The target is a BlaI/MecI/CopY family transcriptional regulator from Parvularcula.

Target sequence: MQSDPSETELRLLKVLWPEGRLSAREIHDAAAVDTGWSFSTTRKTLERMEAKGLIAAEPLHGIKTFVPLRSKLDVVGGLVTRFARNVLDLDGPLPAAAFTGSRLLDEGEAEELEQLLRDLSEGEGDA

Starting nanobody, numbered sequentially along the chain: DVQLQESGGGSVQAGGSLTLSCTASGLSVRFVTMGWYRQAPGKERELIATISSRGEIYYKDSVQGRFIITRDNTGDNTKSTVTLQMNRLKPEDTAVYYCNTYSILTGEYTWGQGTRVTVSS

Here is the predicted structure of the unmutated complex.
Amino acid sequence: MQSDPSETELRLLKVLWPEGRLSAREIHDAAAVDTGWSFSTTRKTLERMEAKGLIAAEPLHGIKTFVPLRSKLDVVGGLVTRFARNVLDLDGPLPAAAFTGSRLLDEGEAEELEQLLRDLSEGEGDA
Amino acid sequence: DVQLQESGGGSVQAGGSLTLSCTASGLSVRFVTMGWYRQAPGKERELIATISSRGEIYYKDSVQGRFIITRDNTGDNTKSTVTLQMNRLKPEDTAVYYCNTYSILTGEYTWGQGTRVTVSS
Repeated sequence: MQSDPSETELRLLKVLWPEGRLSAREIHDAAAVDTGWSFSTTRKTLERMEAKGLIAAEPLHGIKTFVPLRSKLDVVGGLVTRFARNVLDLDGPLPAAAFTGSRLLDEGEAEELEQLLRDLSEGEGDA
Repeated sequence: DVQLQESGGGSVQAGGSLTLSCTASGLSVRFVTMGWYRQAPGKERELIATISSRGEIYYKDSVQGRFIITRDNTGDNTKSTVTLQMNRLKPEDTAVYYCNTYSILTGEYTWGQGTRVTVSS
């Protein structure tokens, strides 16, 4: 069963990761500039993400909030590894230079991502 | 492929404790998040706790403080064992408990066969 976030679900994770916990309204308001979606669409997307295990819903003072269950590096690392393998037919990891200019990853995260990609490439080879 | 072996279920009186165990085997288990879900009769399956390959832990609010998830990440690149210590059990905790893995490498889930836990009053 595929558990990777869709492009749409990834957009909501990108909103959630910096904050750690947000209500559906807060997620929607932060993402609406980029998505143009209705609130109903955002809520349905969050439900699918919960079913996939990408986020968990927790009440806080009577308001339903969401927390990410997968870290940015794990999600991005998995997506990049599968893209390199399945789209580029690349046997090795992408270097940190491939992430230059990212608005999602800071310099420290790009270095951590490079190490994770190297580890995943070695684990894939060991498999 | 990751293969799962669950153990530790059974019956206990309310207020008692049980420990569930799940061992994941396979060549890439160091890259999996492991967790526990449960399903009571007539209810939807619910996530209870997870522990990532890096040791990041999540608990559902209803079990936090009562359940403890731990993971052995040392010594064996082909096996990883997760343990769920369930304390102060309530009749509402009666369910089939499923071990689950999520692989960073493949993006896929693997499910255990389930272990029944019954809590009597």

Nothing here comes from measurement; every structure and every effect on binding is predicted.

The first mutant carries Y102A in the binder's CDR3, where the tyrosine rests against target residues S3 and R70. Evaluated in the model, the swap helps binding. The alanine only grazes those residues, and the binder settles into a different pose: its L27 moves from target A127 to L120 and G123, and its F31 leaves D119 and L120 for L116. The bulky ring may have been obstructing a better overall fit. This mutant becomes the running best.

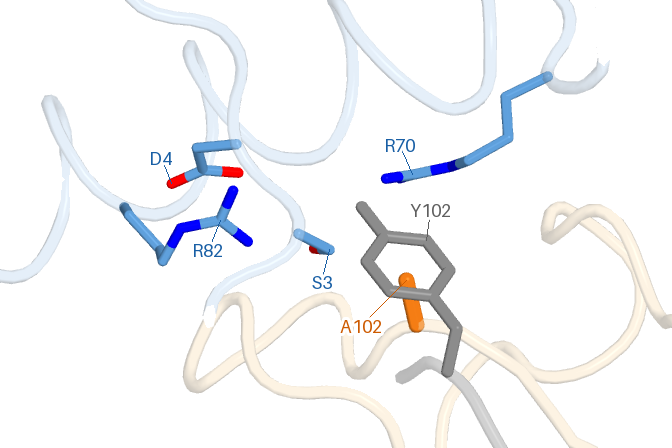
Y102A beside target S3, D4, R70 and R82, with the old side chain in gray, the new one in orange and target residues in blue. Each close-up shows one of several predicted models, with close polar atoms joined by dashes; the text goes by what most predictions agree on, which may be fewer bonds.

The next mutant pairs V29P in CDR1 with Y109E in CDR3. V29 has no stable contact with the target, while Y109 lies against target M1, S3 and K52 and hydrogen-bonds to the backbones of M1 and K52. Introduce both and what you get is a steep decline in predicted binding. No reliable pose emerges, so there are no new contacts to inspect. Proline could distort CDR1, and glutamate could be a poor substitute for a packed ring. Neither swap is kept.

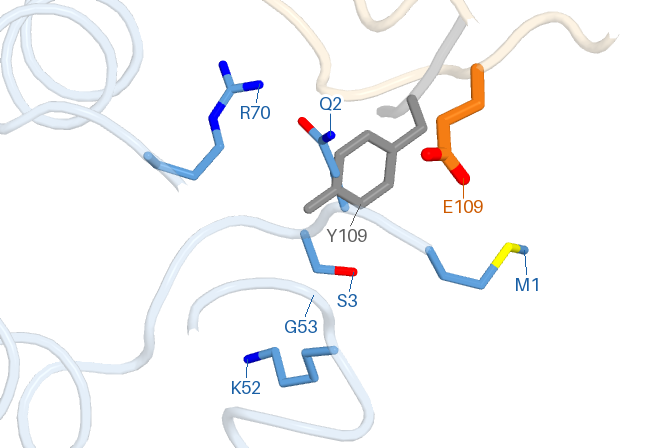
The site of Y109E, with target M1, S3, K52 and R70.

E56G and Y109F alter a CDR2 glutamate that brushes target S71 and the same CDR3 tyrosine. Given these swaps, the mutant is expected to fall far short of the running best. The pose shifts, binder G56 makes no lasting contact, and F109 retains only the packing on target K52. Phenylalanine lacks the hydroxyl that lets tyrosine bond to a backbone, a plausible cost, although a flexible glycine in CDR2 may also contribute.

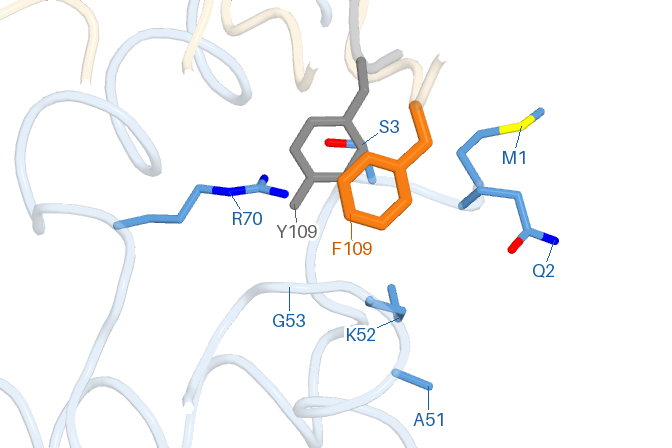
Y109F, shown with target M1, S3, K52 and G53.

S52G trims a CDR2 serine that lightly touches target S71, while A102Y restores the tyrosine near target S3 and R70. The model suggests that the pair leaves affinity much lower than before. Binder G52 has no steady partner, Y102 leans on target R70, and the pose moves so that binder F31 returns to its starting contacts. This fits the earlier preference for alanine at 102, though the share due to S52G is unknown.

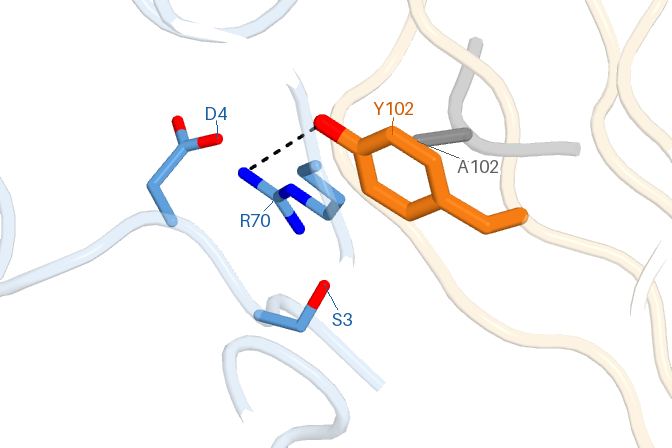
A102Y next to target S3, D4 and R70.

Y109D changes only the binder tyrosine that meets target M1, S3 and K52. Compared with the running best, it produces much looser predicted binding. The aspartate still touches M1 but loses the rest of the packing and the hydrogen bonds. Because the swap stands alone, it shows that this position matters: a short, charged side chain apparently cannot span the surface that tyrosine covers.

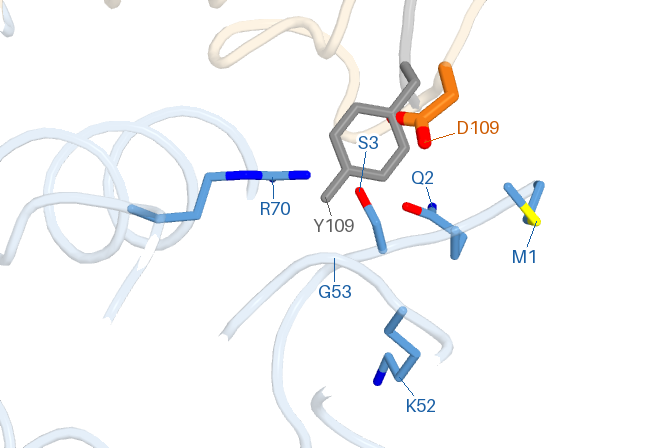
Y109D among target M1, S3, K52 and R70.

In CDR1, L27M replaces a leucine lying on target L120 and G123. For this mutant, predicted binding persists essentially unchanged. Methionine keeps the L120 contact and gives up G123, which suggests that either hydrophobic side chain serves here. The running best retains leucine.

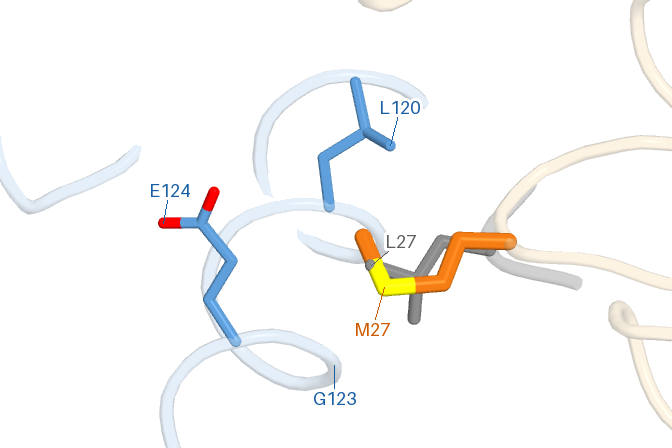
L27M near target L120, G123 and E124.

Y58L replaces a CDR2 tyrosine spread across target A56, E58, V67 and L69, and L105M replaces a CDR3 leucine touching target R85 and L120. Evaluated together, the swaps hurt modelled binding. Binder L58 reaches only V67, and M105 only R85. Thinner packing is a possible cause, but the loss cannot be assigned to either site, and both swaps are dropped.

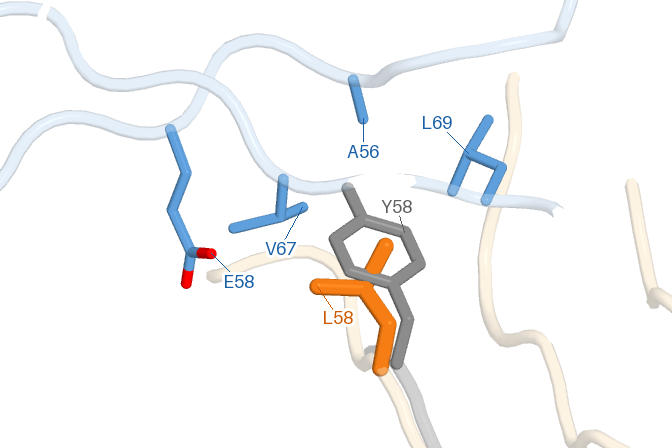
Y58L facing target A56, E58, V67 and L69.

Y58R puts a positive charge in place of that same CDR2 tyrosine, and A102Y again enlarges the alanine near target S3 and R70. Make both changes and the result is a large drop in predicted binding. The model finds no trustworthy pose. One might hope for arginine to pair with target E58, but nothing here supports that, and tyrosine at 102 is already a suspected burden.

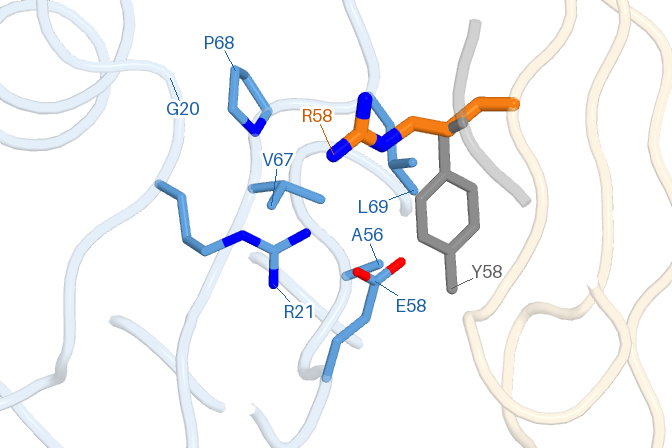
The site of Y58R, with target R21, A56, E58, V67 and L69.

L27P and A102G change the binder leucine on target L120 and G123 and the alanine that skims target S3 and R70. With both, the mutant is expected to bind far less well than the running best. P27 hardly reaches L120, G102 has no stable contact, and binder S103 loses a backbone hydrogen bond to target R82. Proline restricts a backbone and glycine loosens it, so either could disturb the shape of its loop.

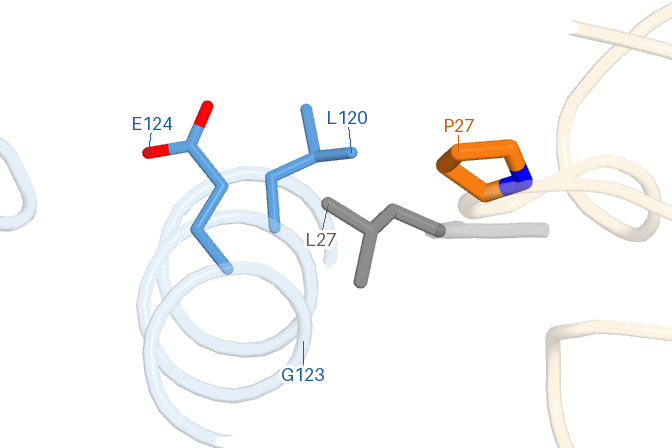
L27P alongside target L120, G123 and E124.

Y58F removes just the hydroxyl from the binder ring that covers target A56, E58, V67 and L69. According to the model, affinity stays about where it was. Phenylalanine lets go of E58 but keeps the nonpolar partners, so the hydroxyl seems dispensable at this position. The running best still carries Y102A alone.

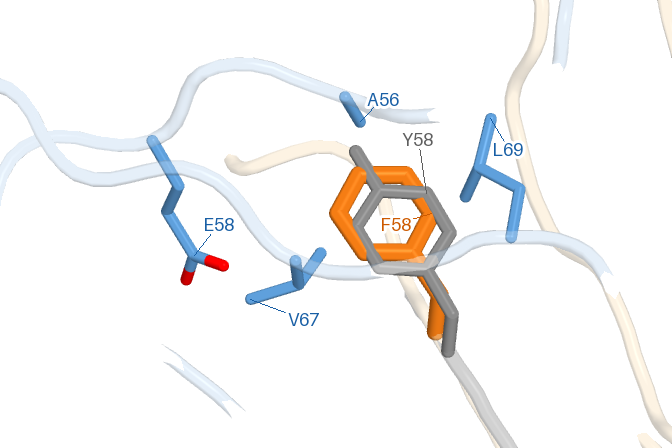
Y58F with target A56, E58, V67 and L69.

Within CDR3, I104R is combined with Y109F. I104 sits against target G78 and T81 and makes a backbone hydrogen bond to R82, while Y109 engages target M1, S3 and K52. Relative to the running best, the pair gives much weaker computed binding. R104 keeps the R82 bond, adds a bond to the backbone of target D74 and contacts G77 and L116, but F109 loses its hold on K52. Elsewhere, the salt bridge from binder R54 to target E109 breaks. The missing hydroxyl or a charge near target R82 may be responsible; either way, new contacts do not guarantee a gain.

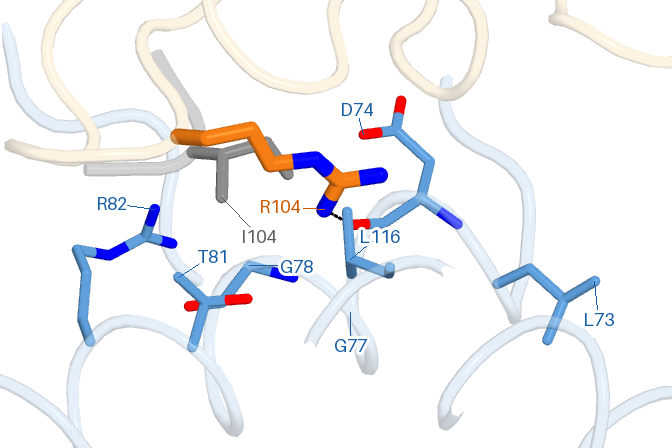
I104R amid target D74, G77, G78, T81, R82 and L116.

S28A and F31W both fall in CDR1, where S28 just brushes target L116 and F31 packs against it. For this mutant, binding is predicted to improve. A28 now rests on target L120, and W31 spreads over L73, E112, Q115 and L116 while hydrogen-bonding to D119. Tryptophan offers a broader ring and an NH donor, which probably suit this partly nonpolar, partly acidic helical surface, although the alanine may share the credit. Both swaps join Y102A in the running best.

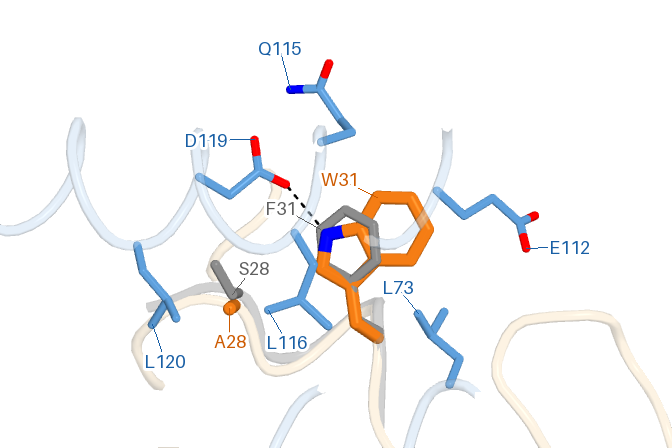
F31W and S28A with target L73, E112, Q115, L116, D119 and L120.

T106S and Y109P alter a CDR3 threonine with a backbone hydrogen bond to target Q2 and the tyrosine on target M1, S3 and K52. On evaluation, the pair badly hurts predicted binding. S106 only grazes target R82, P109 makes no steady contact, and binder G107 loses its hydrogen bonds to target S3. Proline has neither an aromatic ring nor a backbone NH, so it may unsettle this whole stretch, but its effect is not separated from that of T106S.

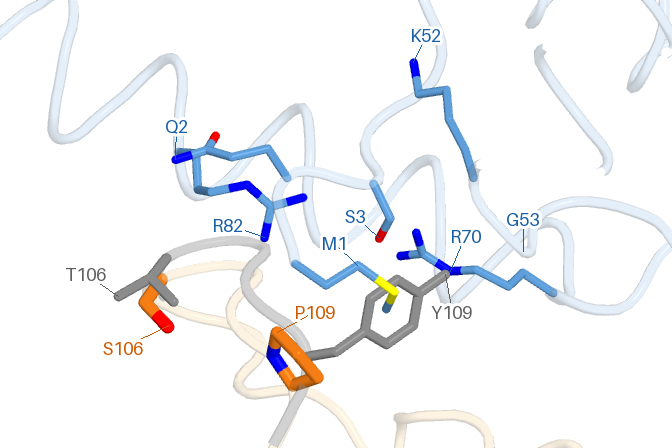
Y109P and T106S with target M1, Q2, S3, K52 and R82.

S52F enlarges a CDR2 serine that now has no steady target contact, and Y109V shortens the tyrosine that reaches target M1, S3 and K52. Introduce them and you get a sharp fall in modelled binding. Binder F52 picks up target S71, whereas V109 comes away from the target. As with aspartate, the likely problem is that a short side chain cannot replace tyrosine, though bulk at 52 could add to it.

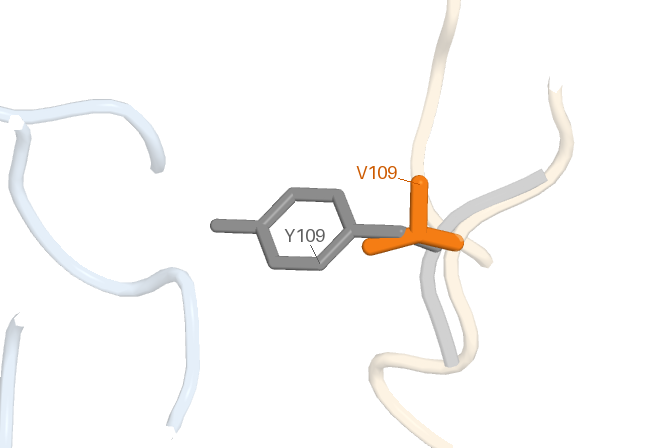
Y109V, with the old binder laid onto the new pose and no target residue close enough to draw.

R54N replaces a CDR2 arginine that forms a salt bridge with target E112. Given this swap, the mutant is expected to roughly equal the running best. Asparagine holds no target residue, but binder L27 and L105 gain contact with target L120, and I104 trades target G77 and G78 for T81. The salt bridge may be worth little, as is common near solvent, or the repacking may offset its loss. Arginine stays.

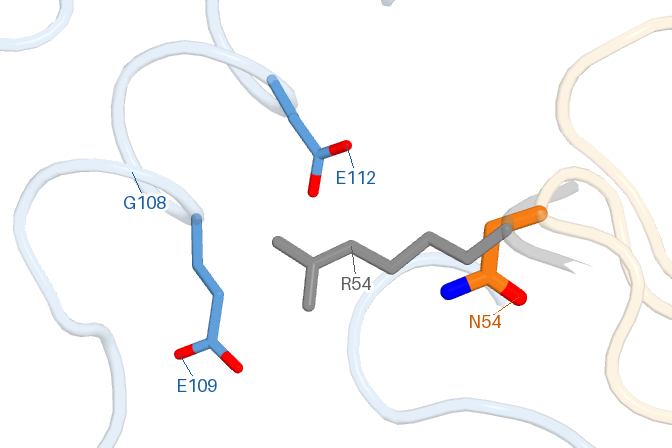
R54N near target G108, E109 and E112.

Also in CDR2, S53F is paired with Y58I. S53 scarcely reaches target L73, while Y58 covers target A56, E58, V67 and L69 and hydrogen-bonds to E58. The model suggests that these swaps leave affinity higher than before. F53 packs against L73 and I58 keeps only V67. Binder L47 moves from target L69 to E58, T33 exchanges its bonds to target D74 for packing on L69, and A28 gains target D119. The new hydrophobic contact and the rearrangement may outweigh the smaller footprint at 58, though neither swap is tested alone. Both enter the running best.

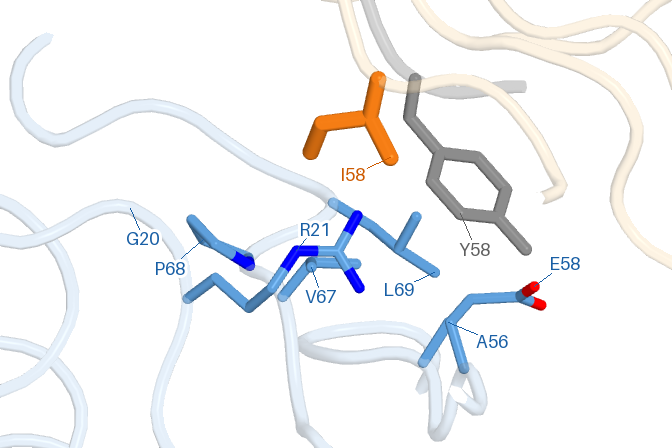
Y58I with target A56, E58, V67 and L69.

F53L and T106I change the binder phenylalanine on target L73 and a threonine lightly touching target S3 and R82. For this mutant, predicted binding deteriorates greatly. L53 only skims target S71 and L73, I106 does no more than brush R82, and the recent contacts of binder T33 and L47 disappear. A new salt bridge from binder R30 to target D119 does not compensate. Leucine may lack the reach of the ring, although T106I could also be costly. Neither is kept.

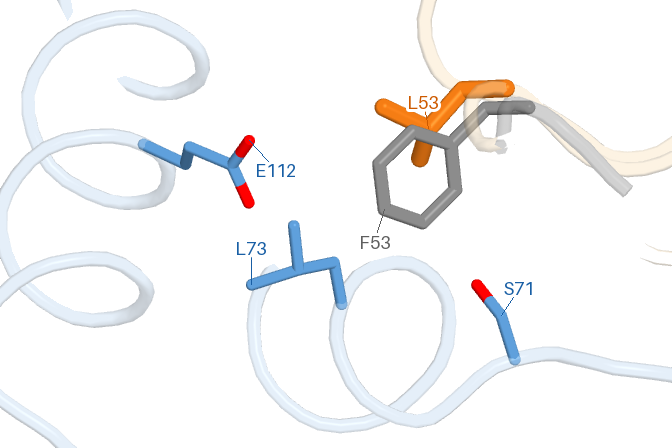
F53L beside target S71, L73 and E112.

The best design overall carries S28A, F31W, S53F, Y58I and Y102A. It is predicted to bind far better than the starting nanobody, and its interface is modelled with confidence.

Final sequence: DVQLQESGGGSVQAGGSLTLSCTASGLAVRWVTMGWYRQAPGKERELIATISFRGEIIYKDSVQGRFIITRDNTGDNTKSTVTLQMNRLKPEDTAVYYCNTASILTGEYTWGQGTRVTVSS

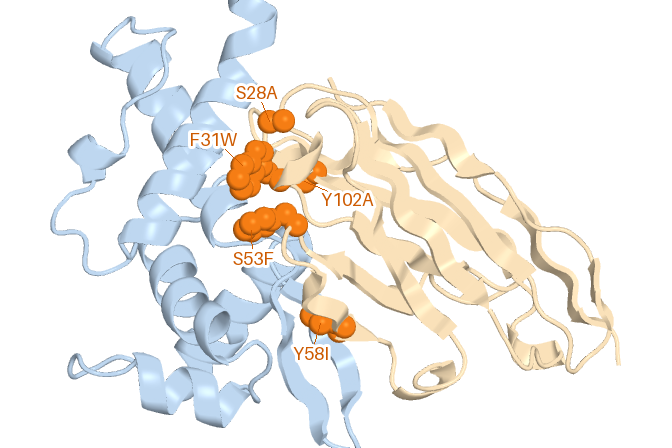
The final complex, with the target in pale blue, the binder in pale orange and the side chains that differ from the start as orange spheres.

Against this target, the predictions favor broad hydrophobic coverage of the helical surface around L73, L116 and L120. On the binder, that means tryptophan at 31, which also bonds to target D119, together with alanine at 28, and leucine or methionine at 27. Binder I104 and L105 add aliphatic packing and backbone hydrogen bonds to target R82. In CDR2, phenylalanine at 53 with isoleucine at 58 is the favored combination, covering target L73 and V67. Position 58 appears to suit a nonpolar side chain without always needing a ring, and the salt bridge from 54 looks optional.

In CDR3, the predictions favor a small alanine at 102 and tyrosine at 109, which in the final model packs against target G53 and bonds to its backbone. Every mutant lacking that tyrosine fares much worse, although only aspartate is tested alone. The changes to avoid are therefore replacing Y109 and restoring the ring at 102. New prolines and glycines in the binding loops also look unfavorable, with less certainty, since each comes with another swap.